# Mutations in a minibinder against Cytobacillus cysteine dioxygenase

The target was cysteine dioxygenase from Cytobacillus, a member of a family of iron enzymes that oxidize cysteine. The site was a patch of strands and neighboring loops, rich in aromatic and aliphatic side chains. The starting design was a 78-residue minibinder.

Target sequence: MHRIACKGAIYTVTFQEKVRQVLQEKEVPLDKAIRSLNICSKELEPYITQPQGMLEYGRNVIYRNQQVEVIVVYLPPFAKTLVHDHGFSKGEVYVVQGSLLNLIYHKDLSVNKIESYKADESFHVQGDTIHLMFNPTPFEVISFHVYSPPLAHNQTYPAEGRE

Starting binder sequence: LKNVDYDNEEELDKLVKELSKSKSEEELEKKIVELNMTKTEIKKLMAYLNKKGVFGEIGLVLAKIFVNPKKYKLRKEQ

Co-folded model of the target and the binder:
């Protein structure tokens, strides 16, 4: 059993076990589930992965069952995700560390609006929402994502170059 | 505003003051595009705005330009 110190507290279960315990409860709204985890950036350090291939960001699926998929996202300074949707899944994104921008696109792939979120804030994503997350700072961003059902049919778009 | 030194805070303060005079997002975007910035210069200005706690609309327009490089055709790094 690993102890995780966060806000001066010591926990007797691992973070991944805490995630499993909370998210096996099928009827808890995603935002409430994330809040009950009481996440801090220190306990996510073992789950951070570096960008791979052509991606500017790290993406690590840390838990998955038939109903949900949990992903830790790491955005280095000035990194962005691809422009993408979420297929038939809905999701909740929690900013663990840093500040990020959520750029929401119209179906024609022009920018519709830009939302700003900082640590301890969260936002909902709909399956058909086309968006990009961007770290506009010289500091690292860590976000924690829960999707229901697990991502399966989401698409990426070449919006950054089409118009 | 020609040849702004994006490492000089006094010059960045003057630039931010000038950009803040804009009356609309469209006017602000036009002014920023006319600065003909590189990706590195946009990063420096965004970092400066974040450091000063004044990211605001200027920061959001910079970010939009930064993540859409084909649409906004940024000046090449040399």
């Amino acid at each position: 059993m690993h102890r995780i110190a966060c806000k001066g507290a010591i926990y007797t279960v691992t973070f991944q076990e805490k995630v499993r315990q909370v998210l096996q409860e099928k009827e808890v709204p995603l935002d409430k589930a994330i809040r009950s985890l009481n996440i801090c950036s220190k306990e996510l350090e073992p789950y951070i992965t570096q960008p791979q291939g052509m991606l500017e960001y790290g993406r690590n699926v840390i838990y998955r069952n038939q109903q949900v998929e949990v992903i830790v996202v790491y955005l280095p300074p000035f990194a962005k995700t691809l422009v993408h949707d979420h297929g038939f899944s809905k999701g909740e994104v929690y900013v663990v560390q840093g500040s990020l921008l959520n750029l929401i696109y119209h179906k024609d792939l022009s920018v519709n609006k830009i939302e700003s979120y900082k640590a301890d804030e969260s936002f909902h994503v709909q399956g058909d929402t086309i968006h990009l997350m961007f770290n506009p700072t010289p500091f690292e961003v860590i976000s924690f994502h829960v999707y229901s059902p697990p991502l399966a049919h989401n698409q990426t778009y070449p919006a950054e170059g089409r118009e | 505003l020609k040849n702004v030194d994006y490492d000089n805070e006094e010059e960045l303060d003057k630039l931010v003051k000038e950009l803040s005079k804009s009356k609309s997002e469209e006017e602000l975007e036009k002014k920023i595009v006319e600065l003909n910035m590189t990706k590195t210069e946009i990063k420096k200005l965004m970092a400066y705005l974040n450091k000063k706690g004044v990211f605001g609309e200027i920061g959001l327009v910079l970010a939009k330009i930064f993540v859409n490089p084909k649409k906004y055709k940024l000046r090449k790094e040399q």

All structures and changes in binding described here were computed, and none was measured. In the starting model, helices 3 and 4 of the binder made most of the contact, covering target residues that included F78, L101, F134 and P138. Each variant carried one mutation and was compared with the template, meaning the best design up to that point.

## Variant 1: K71->A

Binder K71, in the loop after helix 4, had no stable contact with the target. With alanine in its place, the variant was predicted to bind worse, and the lysine stayed. A71 made no stable contact either. Elsewhere, binder K70 lost touch with target G161, and binder N50 gained a hydrogen bond to the backbone of target P136. These contacts did not clearly explain the loss.

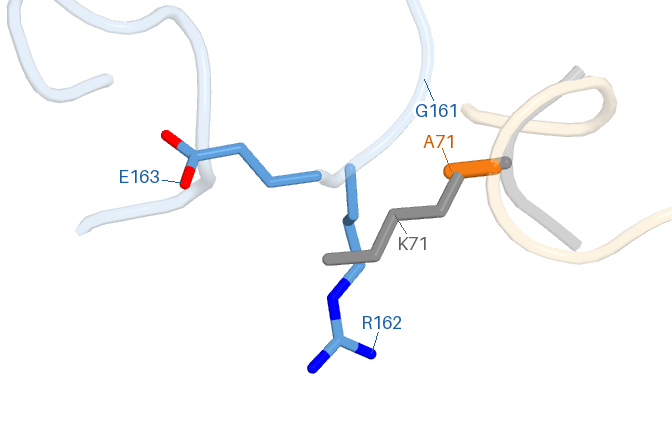
Binder K71->A with target G161, R162 and E163, showing the old side chain in gray, the new one in orange and target residues in blue. In every panel, a dashed line is a polar contact in that particular model; the text follows the consensus of the predictions, so the two can differ.

## Variant 2: F66->H

Binder F66, on helix 4, lay against target F134 and was changed to histidine. This variant was predicted to bind far worse and was discarded. H66 still met F134, while binder N50 and K70 changed contacts as in variant 1. A smaller, more polar ring was probably a poor partner for the nonpolar face of F134, even though the contact survived.

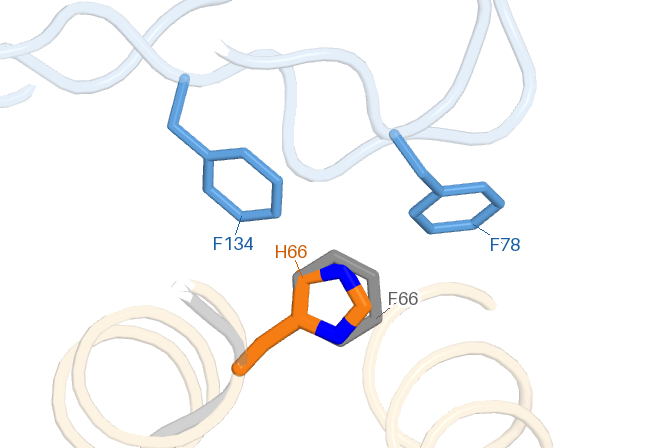
Binder F66->H with target F78 and F134.

## Variant 3: A47->R

Arginine replaced binder A47, a helix 3 residue resting on target P138. The resulting design was predicted to bind worse, so the template was unchanged. R47 touched target F78 as well as P138. Binder N50 also reached target P138 and the backbone of P136, and binder K64 reached target I114. The cost of confining a long, charged side chain against nonpolar rings may have outweighed the added contact.

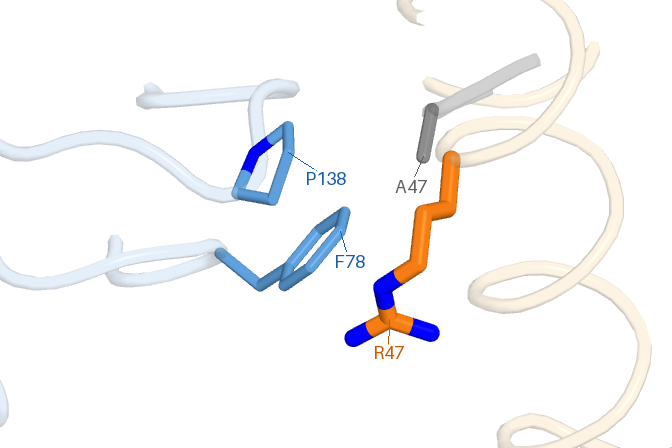
Binder A47->R beside target F78 and P138.

## Variant 4: V67->D

On helix 4, binder V67 sat against target K80, L132 and F134. The variant with aspartate there was predicted to bind far worse and was rejected. The binder could no longer be placed reliably on the target, so no new contacts could be assigned. Despite the nearby positive charge of K80, stripping water from a carboxylate in this largely hydrophobic spot was probably too costly.

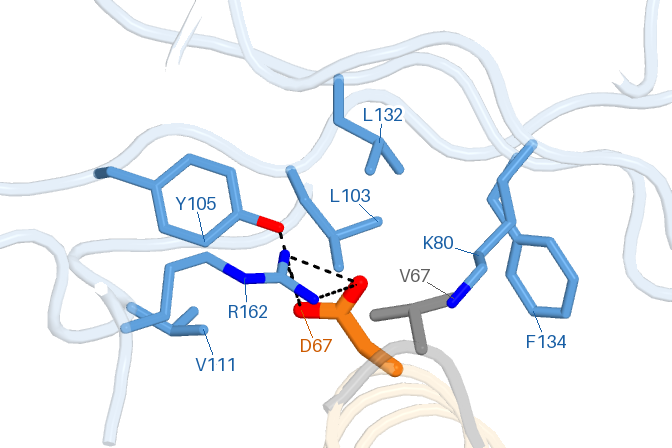
Binder V67->D among target residues including K80, L132 and F134.

## Variant 5: N68->H

Binder N68, in the loop just past helix 4, only grazed target Y105, V111, A159 and E160. With histidine at this position, the design was predicted to bind better and became the template.

H68 formed a hydrogen bond to target Y105 and settled against both Y105 and E160. The backbones of binder K70 and K71 gained hydrogen bonds to E160, and binder F66 reached target F78, although binder V67 lost contact with target L132. The imidazole ring probably filled a gap that asparagine had left open, offering a flat packing surface while keeping the ability to form hydrogen bonds.

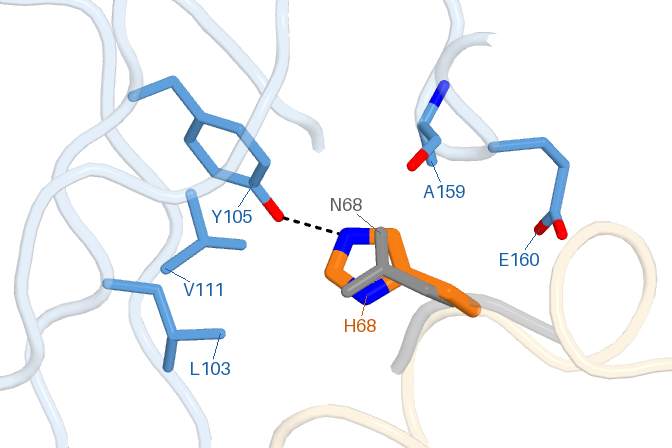
Binder N68->H with target L103, Y105, V111, A159 and E160.

## Variant 6: K70->L

In the new template, binder loop residue K70 leaned on target E160 and hydrogen-bonded to it through the backbone. The leucine variant was predicted to bind about as well as the template and was not adopted. L70 preserved the packing and the hydrogen bond, which suggested that the lysine's charge added little, even beside a glutamate.

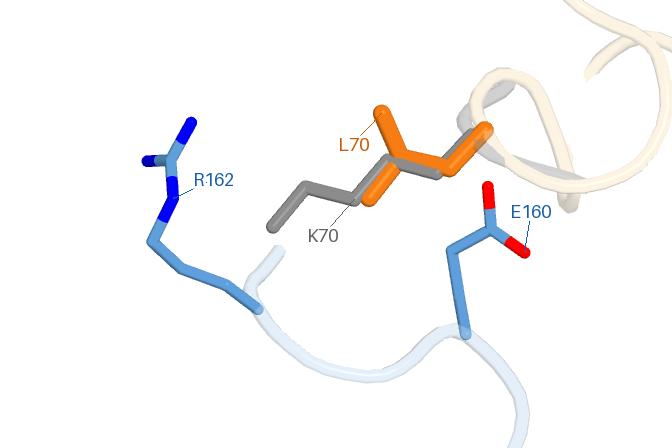
Binder K70->L near target E160 and R162.

## Variant 7: F66->W

Binder F66, now in contact with both F78 and F134 of the target, was enlarged to tryptophan. The variant was predicted to bind far worse, and phenylalanine was retained. W66 touched the same rings, and binder N50 gained a hydrogen bond to the backbone of target P136. No lost contact accounted for the drop, but the bulkier indole may have fitted this aromatic patch poorly.

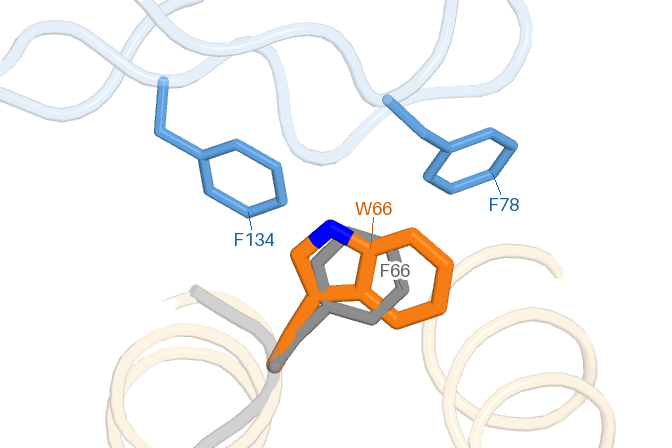
Binder F66->W with target F78 and F134.

## Variant 8: F66->S

Serine removed the ring that binder F66 had placed against target F78 and F134. This design was predicted to bind worse and was set aside. S66 only brushed F134, and the hydrogen bond from binder N50 to the target P136 backbone appeared again. Lost hydrophobic packing was the likely cause. The milder penalty than with tryptophan suggested that an ill-fitting ring could cost more than an empty space.

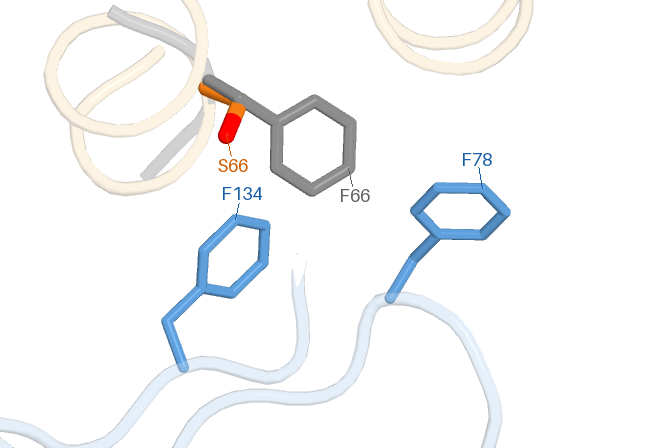
Binder F66->S beside target F78 and F134.

## Variant 9: K70->N

Binder K70, with its packing and backbone hydrogen bond to target E160, was changed to asparagine. Predicted binding was essentially unchanged, and the template kept its lysine. N70 lacked the hydrogen bond and made only glancing contact with target E160, G161 and R162. The interactions at this position therefore appeared dispensable.

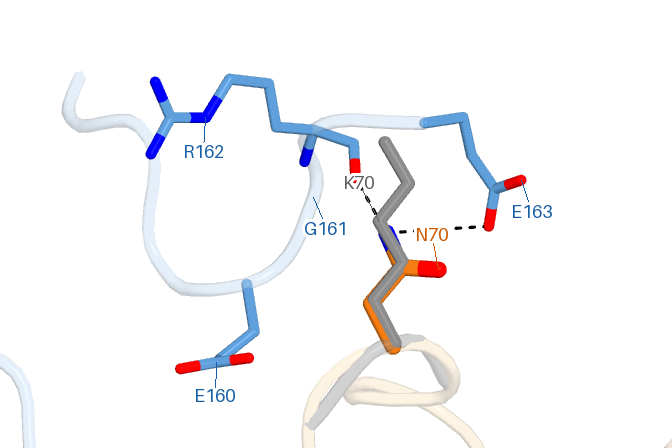
Binder K70->N with target E160, G161, R162 and E163.

## Variant 10: F66->H

Histidine again replaced binder F66, this time in the H68 template, where the phenyl ring met target F78 and F134. The variant was predicted to bind worse and was not kept. H66 held on to F134 but lost F78. The penalty was smaller than in the starting design, yet both results pointed to a preference for a nonpolar ring of phenylalanine's size.

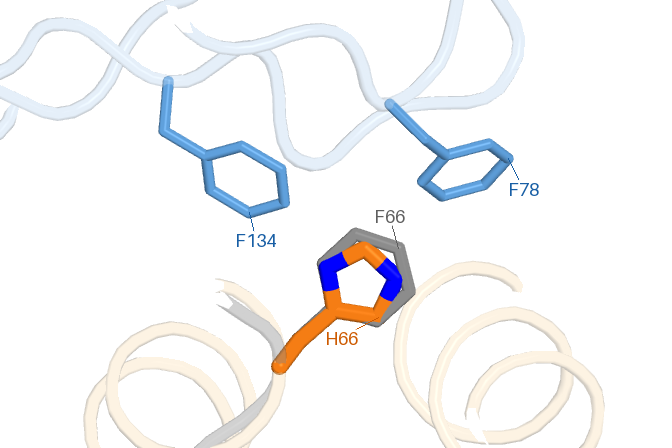
Binder F66->H alongside target F78 and F134.

## Variant 11: N50->H

Binder N50, on helix 3, rested against target T137 and was mutated to histidine. The variant was predicted to bind better and became the template, now carrying both H50 and H68.

H50 kept the T137 contact and extended to target F139. In addition, binder M46 gained contact with target P136, and binder F55 with target L101. The ring probably offered F139 a broader surface than the amide could, while staying polar enough to suit the threonine. Closer seating of the neighboring hydrophobic residues may also have contributed.

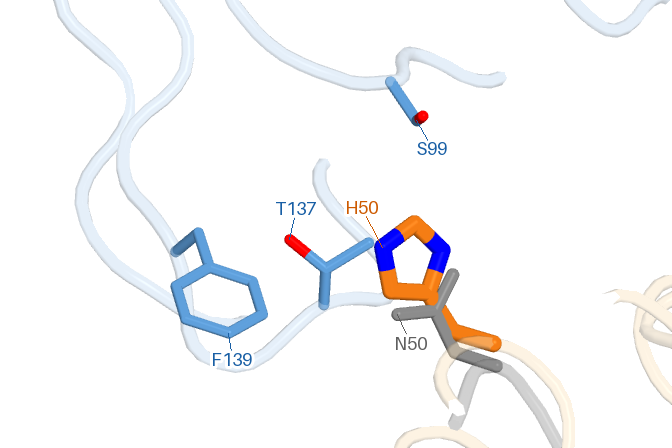
Binder N50->H with target S99, T137 and F139.

## Variant 12: A63->E

Binder A63, on helix 4, lay directly against target F134. With glutamate there, the design was predicted to bind far worse and was dropped. The model gave no dependable arrangement of the complex. Most likely, a space suited to a methyl group could accommodate neither the length nor the charge of glutamate.

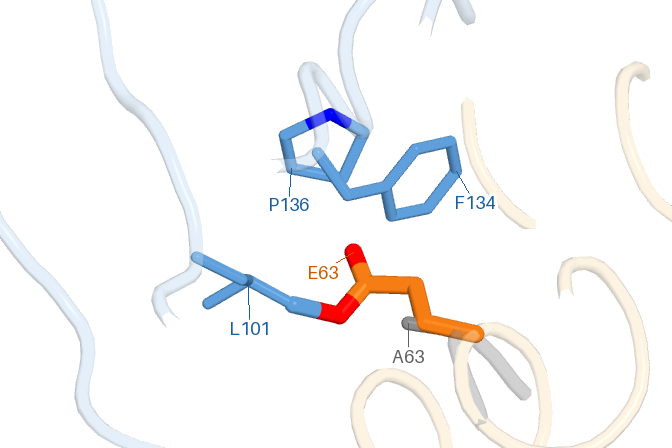
Binder A63->E near target L101, F134 and P136.

## Variant 13: K70->R

Arginine preserved the positive charge of binder K70, which still lay against target E160 and bonded to it through the backbone. This variant was predicted to bind about the same as the template, which stayed in place. R70 kept those interactions and also touched target G161, while binder P69 lost contact with E160. As with leucine and asparagine, side-chain identity seemed to matter little here.

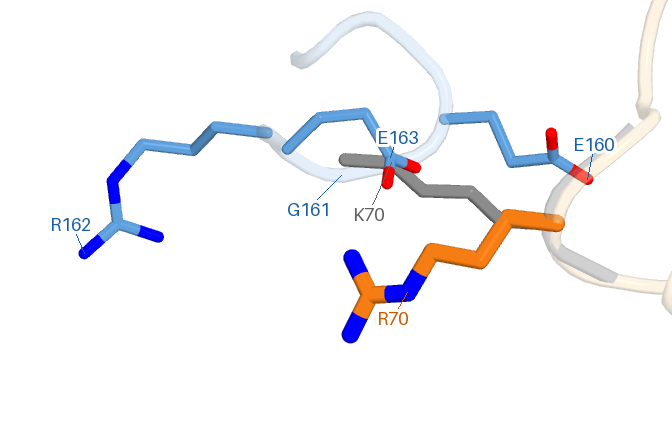
Binder K70->R with target E160, G161, R162 and E163.

## Variant 14: P69->T

Binder P69, a loop residue in contact with target E160, was replaced by threonine. Predicted binding showed no clear change, and the mutation was not carried forward. T69 hydrogen-bonded to the backbone of target G161, and binder V67 gained contact with target L103 and L132. However, binder K70 and K71 lost their interactions with E160. The loop appeared to have exchanged one set of contacts for another of similar value.

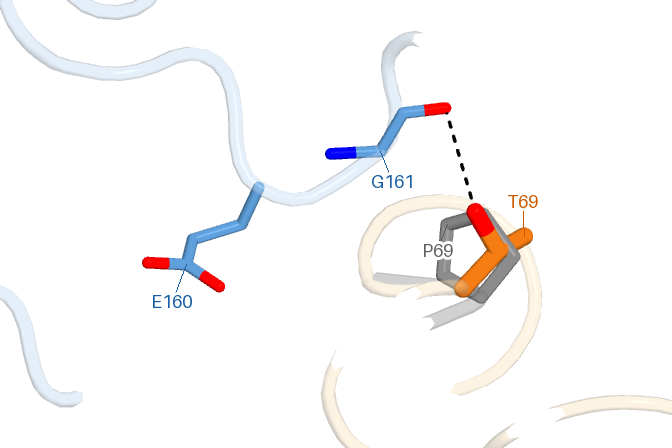
Binder P69->T beside target E160 and G161.

## Variant 15: A63->D

Binder A63, facing target F134, was changed to aspartate, the shorter acidic residue. The variant was predicted to bind far worse, so alanine remained.

D63 still touched F134 and formed a salt bridge with target K80, but the binder shifted on the target. Binder H50 left target F139 for L101 and P136 and hydrogen-bonded to S99. Binder M46 lost target P136, and binder A47 lost target P138. As with glutamate, a larger, charged group probably could not fit the original arrangement, and the salt bridge did not compensate.

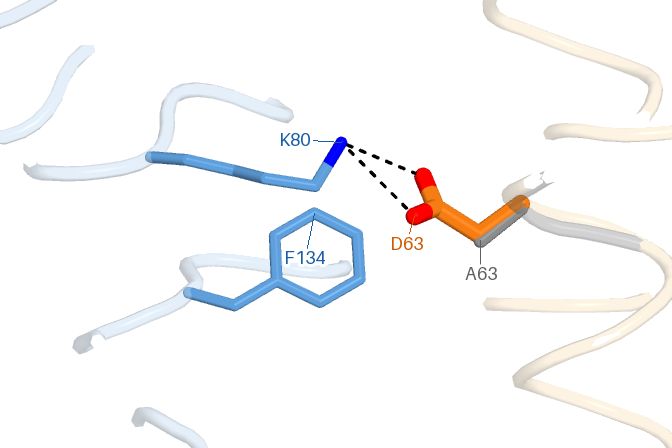
Binder A63->D with target K80 and F134, with the old binder superimposed on the new pose.

## The design with N50->H and N68->H

The best design overall was variant 11, which combined N68->H and N50->H. It was predicted to bind far better than the starting design, and its interface was modelled with confidence.

Final binder sequence: LKNVDYDNEEELDKLVKELSKSKSEEELEKKIVELNMTKTEIKKLMAYLHKKGVFGEIGLVLAKIFVHPKKYKLRKEQ

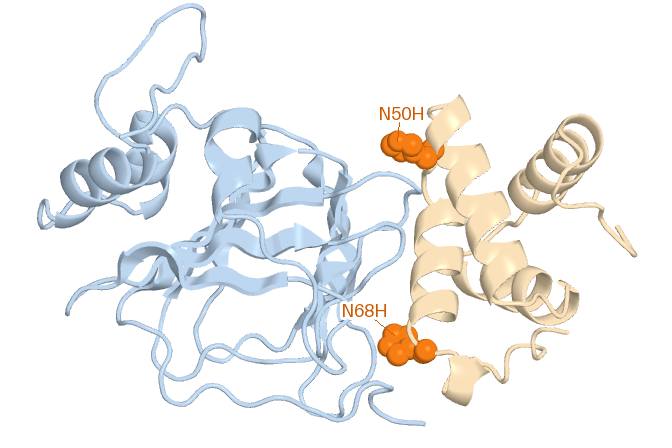
The whole final complex, with the target in pale blue, the binder in pale orange and the side chains that differ from the start as orange spheres.

## What the predictions favored for this target

The predictions favored a closely fitted, nonpolar center over target F78 and F134, supplied by binder M46, A63, F66 and V67. Among the residues compared, the preferred ones were a small alanine at 63, phenylalanine at 66 and a hydrophobic valine at 67, along with alanine at 47 against target P138. Binder K43, M46, F55, L60 and K64 also lined the interface but were never varied.

Around that center, the models favored rings able to combine packing with polar contact: binder H50 against target T137 and F139, and binder H68 against target Y105 and E160. Binder positions 69 and 70 tolerated every substitution tried, whereas lysine was preferred to alanine at 71 for unclear reasons.

The predictions argued most strongly against acidic residues at binder positions 63 and 67, even with target K80 nearby, and against a larger or more polar ring at 66. Serine at 66 and arginine at 47 were also disfavored. Added contacts, including a salt bridge, did not improve predicted binding when they came with a charged side chain on the target's hydrophobic patch.